# Fitting a minibinder to ribonuclease P protein component 4

How do you cover a greasy patch of protein when charged side chains run right through it? That is the problem at this site on ribonuclease P protein component 4 from Acidilobus. Its largely helical surface mixes leucine, methionine and phenylalanine with arginine and aspartate, and a partner has to accommodate both kinds of chemistry.

The target sequence is: MLEDIMRLSQFSFSAAQEGDFDLSSRVNELIIRISQMTRVRLPPEIKRTYCKRCKVSLIPGVTLSVRVRSQGRQKYVVRRCLVCGYIHRMPLGRQSGGKEPAA

The 88-residue starting binder is: QSKAKRRMKKAKKKFIKKVKKKIKKLSPKVKKKIRKKLRKFANSADDSADSILNFYEELLKDISKEKVDAFTELLLDIVDSIKADAAQ

Structure prediction before any mutation:
Amino acid sequence: MLEDIMRLSQFSFSAAQEGDFDLSSRVNELIIRISQMTRVRLPPEIKRTYCKRCKVSLIPGVTLSVRVRSQGRQKYVVRRCLVCGYIHRMPLGRQSGGKEPAA
Amino acid sequence: QSKAKRRMKKAKKKFIKKVKKKIKKLSPKVKKKIRKKLRKFANSADDSADSILNFYEELLKDISKEKVDAFTELLLDIVDSIKADAAQ
């Protein structure tokens, strides 16, 4: 079951790469439904591949905009779906050691 | 008529054949319900990927969760057919 879901997710990503955002969304919606019906939990690697709102596969520079923003002294990653406008903000985790590149 | 439309029509026919095969083992009540939907789908002139996926979604509404694994194979066949049409 999980292997089949991964293959479907790869197809959905490929469809979005080719500009067929509706097909990508449709397949991701079906993946979610199948996961719910079979009670197979989607791993984070798959969940992060699609927009939580419109379900299109998220591809940087095509369907996804990623920016680092500051609010006061806090930094966070802003992920925006370019198809439906959904915004997901993630706190920028602390990464010890080396210098962070400018974003 | 485009080459892409011909390939999707062939994919639709293949998909219908596989659905008929998969539903044979379902209960008479569920099988009758699916056959009614399948007839409407088969008679539609709409051979698009969206039409095929809409019908698959309707199938999921009628089947039990124990059968979803078996019907996921049909979805893989659909997407493989769509990909073969687009990739070359």
């Amino acid at each position: 079951m999980l292997e089949d879901i991964m293959r479907l997710s790869q197809f959905s990503f490929s469809a979005a790469q080719e500009g067929d955002f509706d097909l990508s969304s449709r397949v991701n919606e079906l993946i979610i439904r199948i996961s719910q019906m079979t009670r197979v939990r989607l791993p984070p690697e798959i969940k992060r591949t699609y927009c939580k709102r419109c379900k299109v596969s998220l591809i940087p520079g095509v369907t996804l905009s990623v920016r680092v923003r500051s609010q006061g002294r806090q930094k966070y990653v802003v992920r925006r779906c370019l198809v439906c406008g959904y915004i997901h903000r993630m706190p920028l985790g602390r990464q010890s050691g080396g210098k962070e590149p400018a974003a | 008529q485009s080459k892409a439309k011909r390939r999707m029509k062939k994919a639709k026919k293949k998909f219908i054949k596989k659905v008929k095969k998969k539903i044979k083992k379902l209960s008479p009540k569920v099988k009758k319900k699916i056959r009614k939907k399948l007839r409407k789908f088969a008679n539609s002139a709409d051979d698009s990927a969206d039409s095929i996926l809409n019908f698959y979604e309707e199938l999921l509404k009628d089947i039990s969760k124990e059968k979803v694994d078996a019907f996921t194979e049909l979805l893989l066949d659909i997407v493989d057919s769509i990909k073969a049409d687009a990739a070359q």

All structures and binding outcomes here come from computational prediction, not measurement.

The binder docks with helices 3 and 4. Helix 3 runs past target Arg26, Leu30 and Arg33, while helix 4 covers target Met1, Asp4, Arg7, Leu8 and Phe11 and reaches Ile34, Met37 and Thr38. Mutations are always in the binder, and each mutant is compared with the parent sequence, the best design up to that point.

## Mutant 1

In terms of binding the target, Asp50→Asn, Asn54→Asp, Tyr56→Phe and Glu57→Lys are predicted to make the binder far inferior to the parent sequence. No reliable complex emerges. In the parent, Asp50 forms a salt bridge with target Arg26, Asn54 hydrogen-bonds to it, and Tyr56 rests on target Leu30. Glu57 pairs with target Arg26 and Arg33, so its charge reversal is my main suspect.

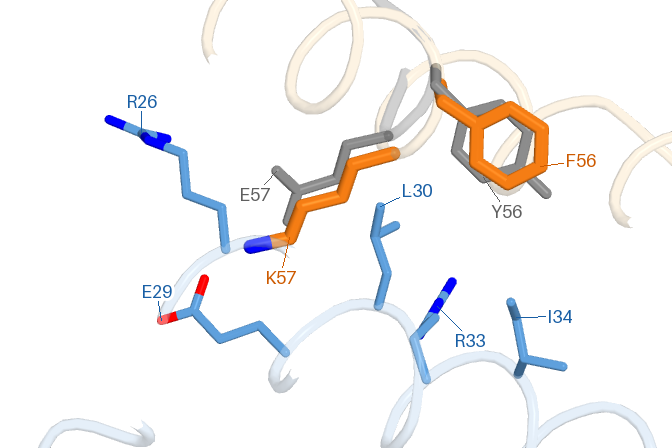
Glu57→Lys and Tyr56→Phe near target Arg26, Leu30 and Arg33, with old side chains gray, new ones orange and target residues blue. Throughout, dashed lines are the polar contacts of just the one model drawn; a bond that most other predictions lack is treated as absent in the text.

## Mutant 2

Introduced together, Glu57→Asp, Leu59→Ile, Lys65→Ser and Glu73→Ser give an improved predicted affinity. The shorter Asp57 keeps target Leu30 and the salt bridge to Arg33 but lets go of Arg26, while positions 59 and 73 make no lasting contact. On helix 4, Lys65 sits near target Arg39, whereas serine just grazes Met37 and Thr38. Relief of that repulsion may contribute. This becomes the parent sequence.

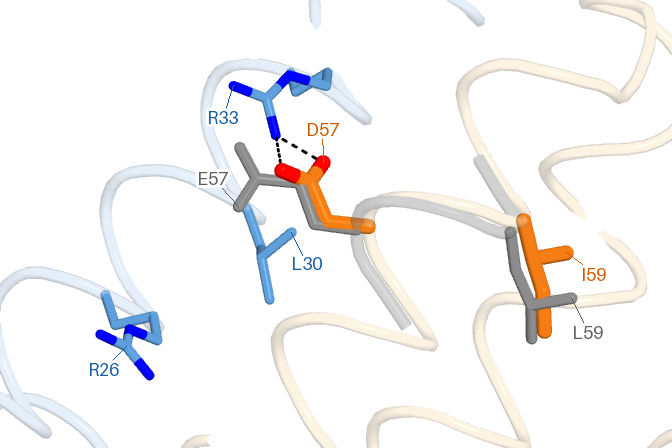
Glu57→Asp and Leu59→Ile, with target Arg26, Leu30 and Arg33.

## Mutant 3

What Lys31→Arg, Ala49→Met, Asn54→Asp and Val79→Ile do, basically, is boost predicted binding. Met49 reaches from helix 3 to target Phe11 and Leu23, which alanine leaves untouched. Asp54 turns a now faint contact with target Arg26 into a salt bridge, and Asp57 regains that arginine while slipping off Leu30. Ile79 keeps target Phe11 but loses Leu8, and position 31 stays outside the interface. Added nonpolar cover and charge pairing could both help. All four mutations pass into the parent sequence.

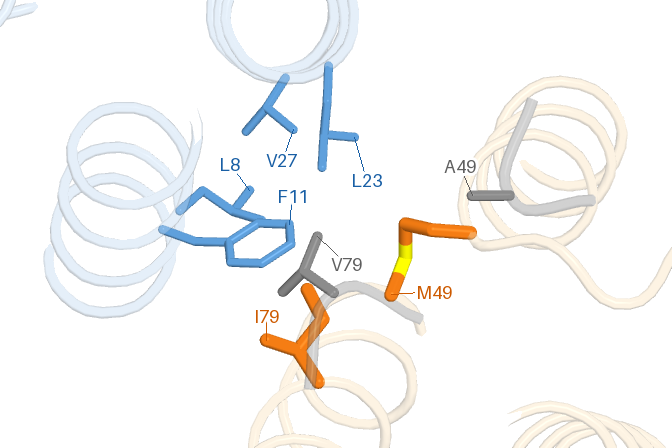
Val79→Ile and Ala49→Met, with target Leu8, Phe11 and Leu23.

## Mutant 4

If you make Met49→Tyr, Ser73→Arg, Ile79→Val and Lys83→Ile, predicted binding goes down sharply, and the placement becomes uncertain. Met49, Ile79 and, faintly, Lys83 surround target Phe11 in the parent, while Ser73 now hydrogen-bonds to target Asp4. Earlier designs accommodate Val79, so I would look first at the rigid tyrosine, which may not fit where methionine bends between target Phe11 and Leu23.

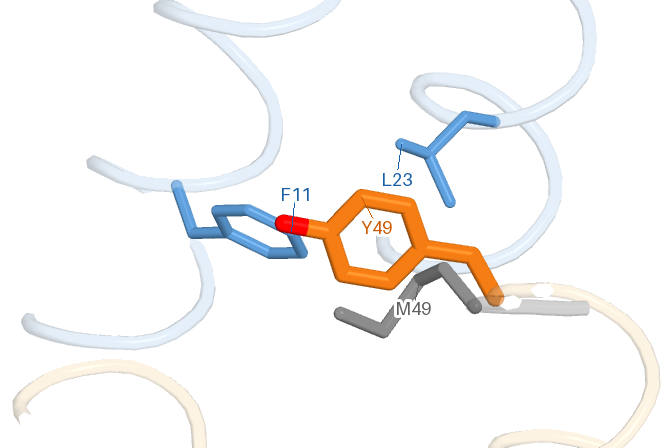
Met49→Tyr overlaid on the parent pose, beside target Phe11 and Leu23.

## Mutant 5

With Tyr56→Leu, Asp57→Trp, Leu60→Asp and Asp69→Arg, the binder is expected to be much inferior to its parent. It has no dependable docking position. Tryptophan cannot replace Asp57's salt bridges to target Arg26 and Arg33, and aspartate puts a charge where Leu60 meets target Met37. Those costs, plus the loss of Tyr56's ring from target Leu30, probably outweigh any benefit of Arg69 near target Asp4.

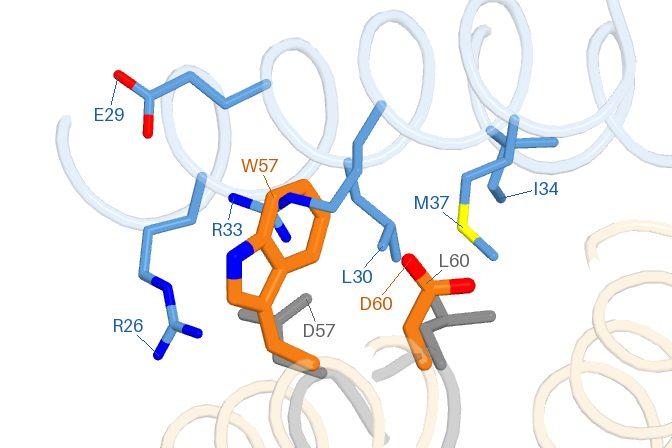
Asp57→Trp and Leu60→Asp overlaid on the parent pose, near target Arg26, Arg33 and Met37.

## Mutant 6

Combining Met49→Ser, Asp57→Glu, Leu75→Asn and Ile79→Val gives a severely compromised predicted affinity. The complex is too uncertain to read. Glu57 and Val79 both occur in the starting design, which points toward the other mutations. Serine gives up Met49's reach to target Phe11 and Leu23, and asparagine puts a polar group where Leu75 skims target Leu8 and Leu30.

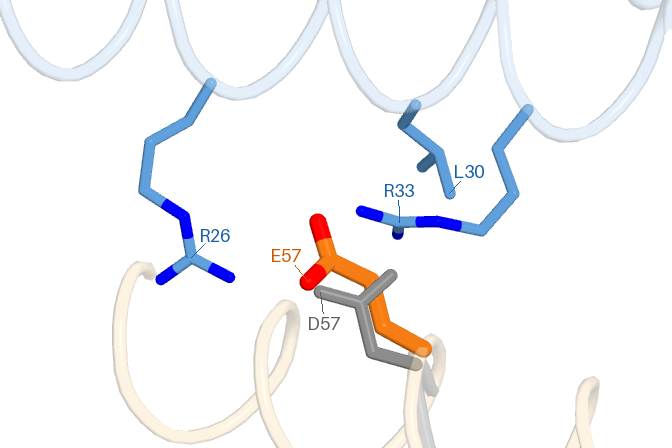
Asp57→Glu overlaid on the parent pose, with target Arg26, Leu30 and Arg33.

## Mutant 7

What Val68→Gln does on its own is greatly reduce predicted binding, leaving no credible docked structure. In the parent, this helix 4 valine nestles among target Met1, Ile34 and Thr38. Glutamine is longer and carries an amide that needs hydrogen-bond partners, so I infer that this mostly nonpolar niche prefers a compact hydrocarbon.

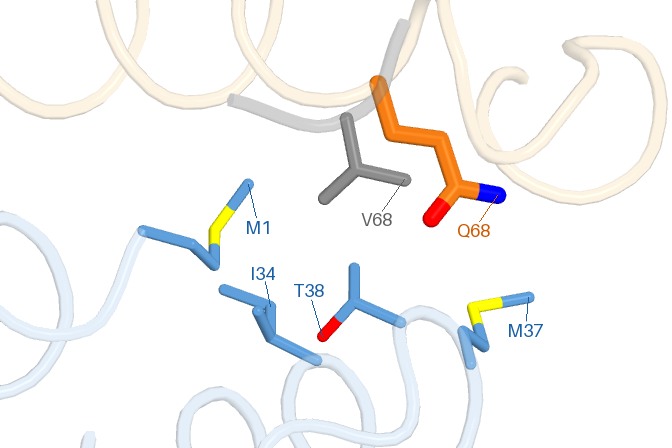
Val68→Gln among target Met1, Ile34, Met37 and Thr38.

## Mutant 8

Make Ile63→Val, Asp69→Tyr, Leu76→Gln and Asp80→Ile, and computed binding falls steeply. Leu76 lies against target Asp4, Arg7 and Leu8, but glutamine misses Leu8. Ile80 still touches target Arg7, without the aspartate's salt bridge. Tyr69 keeps target Met1, while Val63, in a loop, loses a glancing contact with Met37. Helix 4 seems to lose both nonpolar and electrostatic grip, as Thr72 also leaves target Asp4.

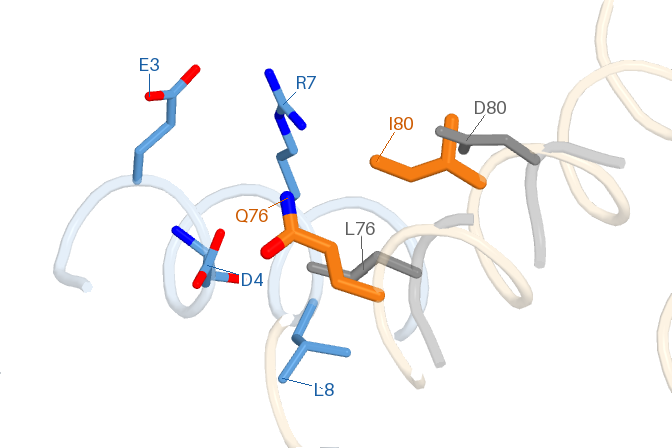
Leu76→Gln and Asp80→Ile, with target Asp4, Arg7 and Leu8.

## Mutant 9

As a partner for the target, the binder with Asp50→Lys, Leu53→Arg, Asp54→Gln and Ile79→Thr is predicted to be far inferior. It finds no convincing pose. In the parent, Asp50 and Asp54 pair with target Arg26 and Leu53 leans against it. The mutant strips away those acids and brings in positive charges, which probably repel the arginine. Threonine also makes the contact with target Phe11 more polar.

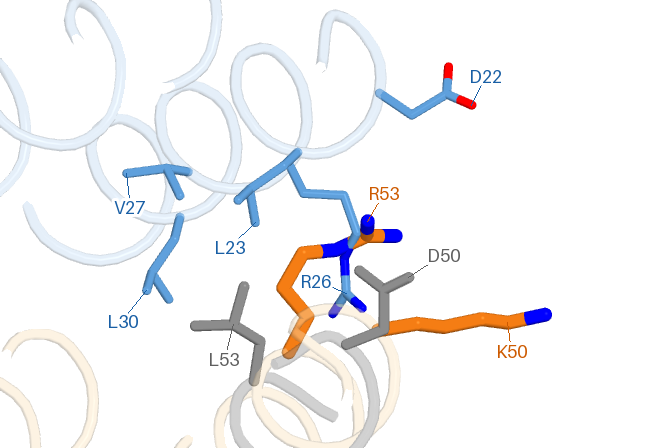
Leu53→Arg and Asp50→Lys overlaid on the parent pose, near target Leu23, Arg26 and Leu30.

## Mutant 10

Introducing Lys36→Arg, Ser44→Leu, Asp57→Glu and Leu75→Asp leaves modelled affinity badly compromised, with no trustworthy complex. Positions 36 and 44 lie off the parent's interface, and Glu57 keeps the charge facing target Arg26 and Arg33. I suspect Asp75. Leucine there only brushes target Leu8 and Leu30, but a carboxylate in such surroundings would be costly to strip of water.

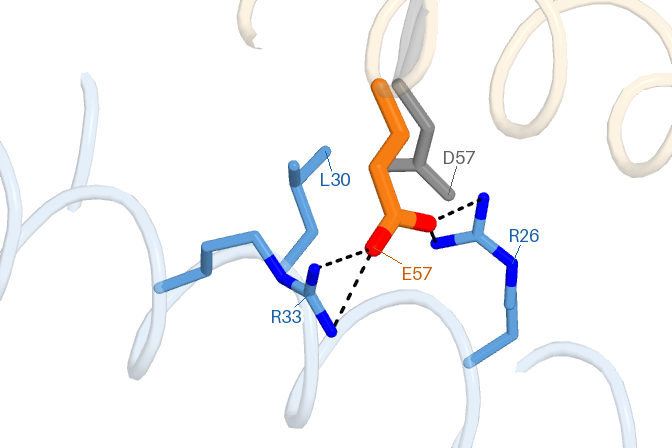
Asp57→Glu beside target Arg26, Leu30 and Arg33.

## Mutant 11

The effect of Leu60→Lys alone is to cut predicted binding drastically. The binder no longer settles into a clear position. Leu60 sits on helix 3 against target Met37, with target Arg33 nearby. Lysine presumably spoils a nonpolar contact and adds repulsion. The aspartate in mutant 5 fares poorly too, albeit in company, suggesting that neither charge suits this spot.

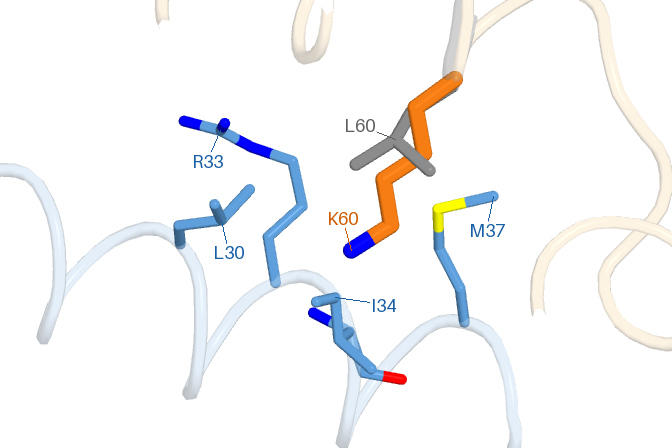
Leu60→Lys overlaid on the parent pose, near target Arg33, Ile34 and Met37.

## Mutant 12

If you make Tyr56→His, Val68→Thr, Leu76→Phe and Ile79→Tyr, predicted binding goes a long way down. The docking is unreliable, so I reason from the parent. Histidine and threonine bring polarity to target Leu30 and Ile34, respectively. The rings at 76 and 79 may crowd helix 4 against target Leu8 and Phe11. Any of these could be responsible.

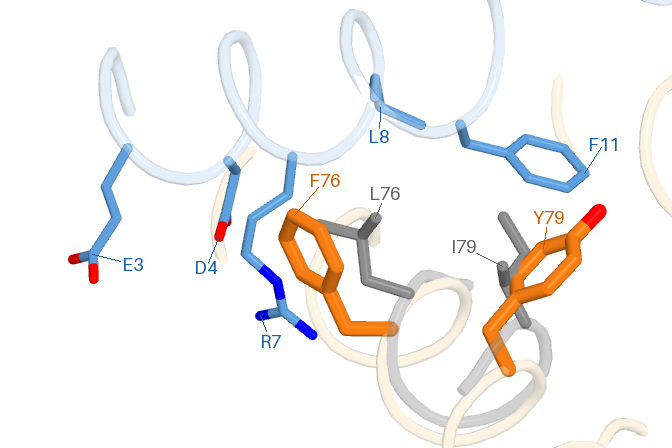
Leu76→Phe and Ile79→Tyr overlaid on the parent pose, with target Arg7, Leu8 and Phe11.

## Mutant 13

For binding the target, Tyr56→Phe, Leu60→Asp, Leu76→Tyr and Ile79→Leu make the binder far inferior in the prediction, with no well-defined complex. Phe56 and Leu79 conserve the chemistry facing target Leu30 and Phe11. The likelier culprits are a charge again beside target Met37 and a bulky ring where Leu76 fits against target Asp4, Arg7 and Leu8.

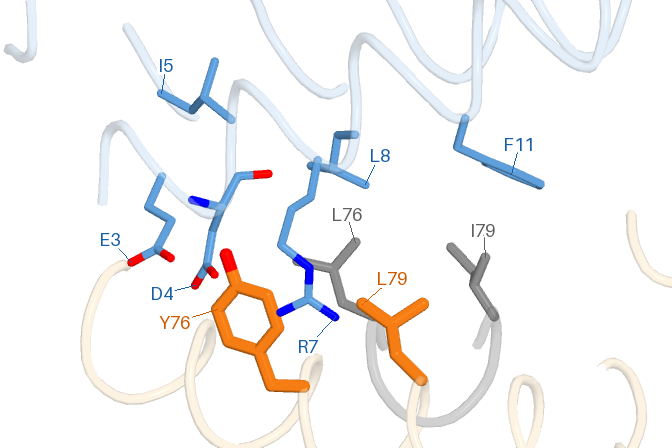
Leu76→Tyr and Ile79→Leu overlaid on the parent pose, with target Asp4, Arg7, Leu8 and Phe11.

## Mutant 14

Introduced by itself, Leu76→Val gives a predicted affinity that is roughly conserved. Valine still reaches target Asp4, Arg7 and Leu8. Farther along helix 4, Val68 loses target Met1 and Ile34, while Asp69 is no longer close to the like charge of target Asp4. Position 76 apparently tolerates a smaller aliphatic side chain, but with no clear gain the parent sequence keeps leucine.

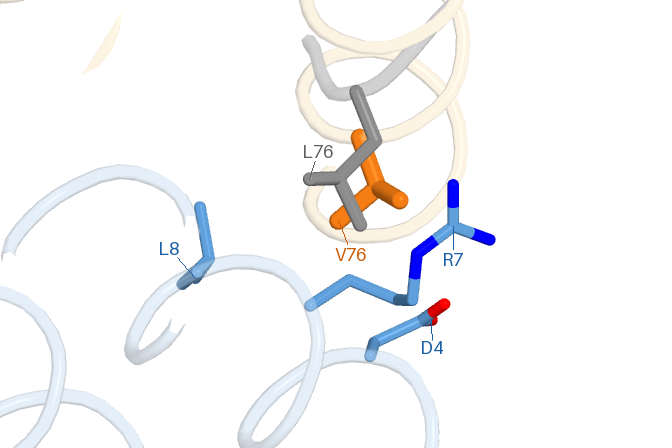
Leu76→Val against target Asp4, Arg7 and Leu8.

## Mutant 15

What Tyr56→Val, Val68→Thr, Leu75→Val and Ile79→Asp do is reduce predicted binding heavily. No pose can be trusted. The valines shorten side chains facing target Leu30, and Thr68 adds a hydroxyl beside target Met1 and Ile34. Replacing Ile79 with a carboxylate against the ring of target Phe11 looks harshest, though these effects cannot be separated.

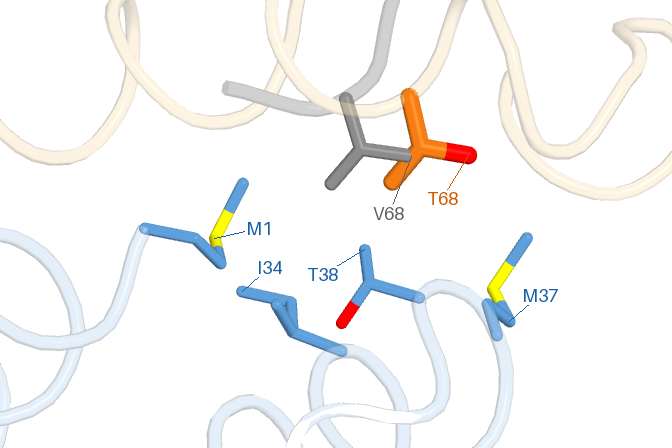
Val68→Thr, with target Met1, Ile34, Met37 and Thr38.

## Mutant 16

Put in Ile16→Met, Ile23→Val, Leu53→Gly and Asp57→Glu, and computed binding drops greatly, with the binder's position unresolved. The helix 1 isoleucines make no lasting target contact. Glycine removes Leu53's support for target Arg26 and may loosen helix 3. Every return to Glu57 accompanies a large loss, but always alongside other mutations, so its share is unknown.

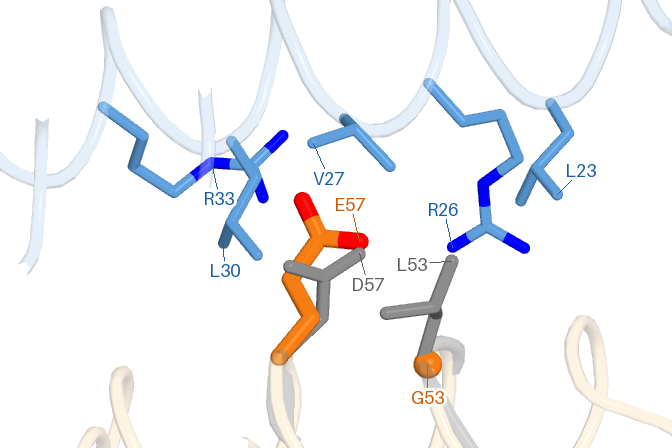
Asp57→Glu and Leu53→Gly overlaid on the parent pose, near target Arg26, Leu30 and Arg33.

## Mutant 17

Against this target, Asp50→Ser, Asp69→Val, Ser73→Ala and Leu75→Ile are expected to leave the binder well below its parent. Ser50 merely brushes target Leu23 and Arg26, and the salt bridges to Arg26 from both 50 and 57 disappear. Ala73 cannot hydrogen-bond to target Asp4, and Thr72 loses that residue too. Val69 keeps target Met1, while Ile75 only grazes Leu8. The losses seem to accumulate with little in return.

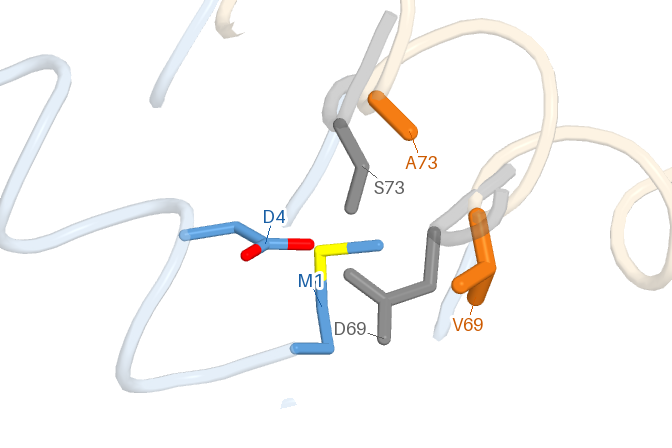
Asp69→Val and Ser73→Ala, with target Met1 and Asp4.

## Mutant 18

Introduced alone, Asp50→Met gives an affinity that is predicted to improve. It trades the salt bridge to target Arg26 for nonpolar contact with that residue and target Leu23. Along helix 3, Leu53 gains target Leu30, Tyr56 gains Ile34, and Asp57 fits more closely against Arg26. With Asp54 and Asp57 already answering the arginine's charge, position 50 seems better spent covering its hydrocarbon stem, which the short serine of mutant 17 hardly does. Met50 joins the parent sequence.

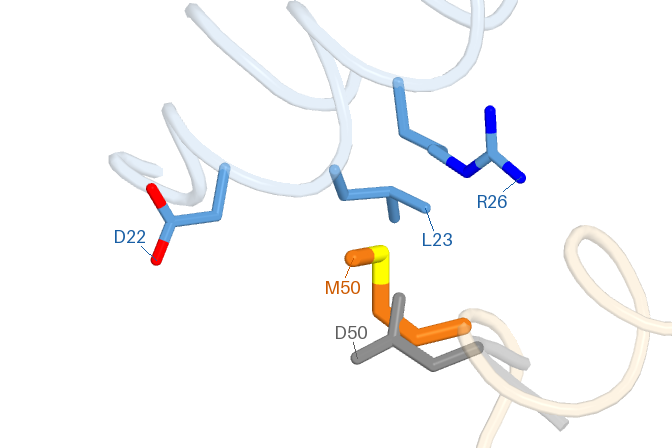
Asp50→Met beside target Asp22, Leu23 and Arg26.

## Mutant 19

What Ser65→Lys does is reduce predicted binding. Serine lightly touches target Met37 and Thr38, whereas lysine brings a positive charge back near target Arg39. Leu53 and Asp57 also lose target Leu30, and Tyr56 loses Ile34. Repulsion at the edge may unseat helix 3, which supports the idea that removing this lysine helps mutant 2. The parent sequence keeps serine.

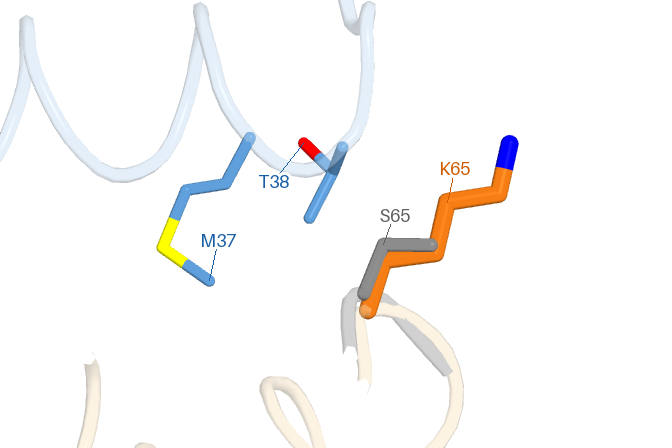
Ser65→Lys, with target Met37 and Thr38.

## What the target wants

The best design is mutant 18, which also carries the mutations of mutants 2 and 3. It has a confidently modelled interface and is predicted to bind far better than the starting design.

Its sequence is: QSKAKRRMKKAKKKFIKKVKKKIKKLSPKVRKKIRKKLRKFANSADDSMMSILDFYDEILKDISSEKVDAFTSLLLDIIDSIKADAAQ

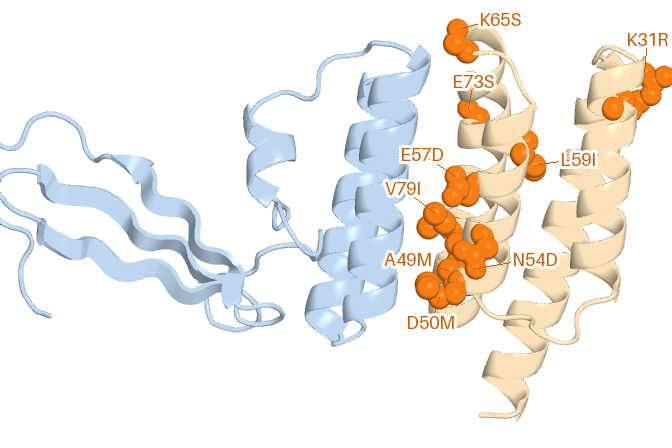
The final complex, with the target pale blue, the binder pale orange and side chains that differ from the start as orange spheres.

On helix 3, the predictions favor long, flexible nonpolar side chains at 49 and 50, covering target Phe11, Leu23 and the stem of Arg26. Aspartates at 54 and 57 pair with target Arg26, and Asp57 also holds Arg33. Leu53, Tyr56 and Leu60 continue the nonpolar cover across target Leu30, Ile34 and Met37.

On helix 4, they favor a compact hydrophobic residue at 68, leucine or valine at 76 against target Leu8, and an aliphatic side chain at 79 against Phe11. An acid at 80 pairs with target Arg7, and a small neutral residue suits 65.

The clearest things to avoid, each predicted to hurt on its own, are lysine at 60 or 65 and glutamine at 68. Combined mutations also warn, less specifically, against positive charge near target Arg26, polar groups at 75 or 79, and aromatic rings at 76. Overall, the predictions favor a well-fitted nonpolar surface with just enough acid to satisfy the target's arginines.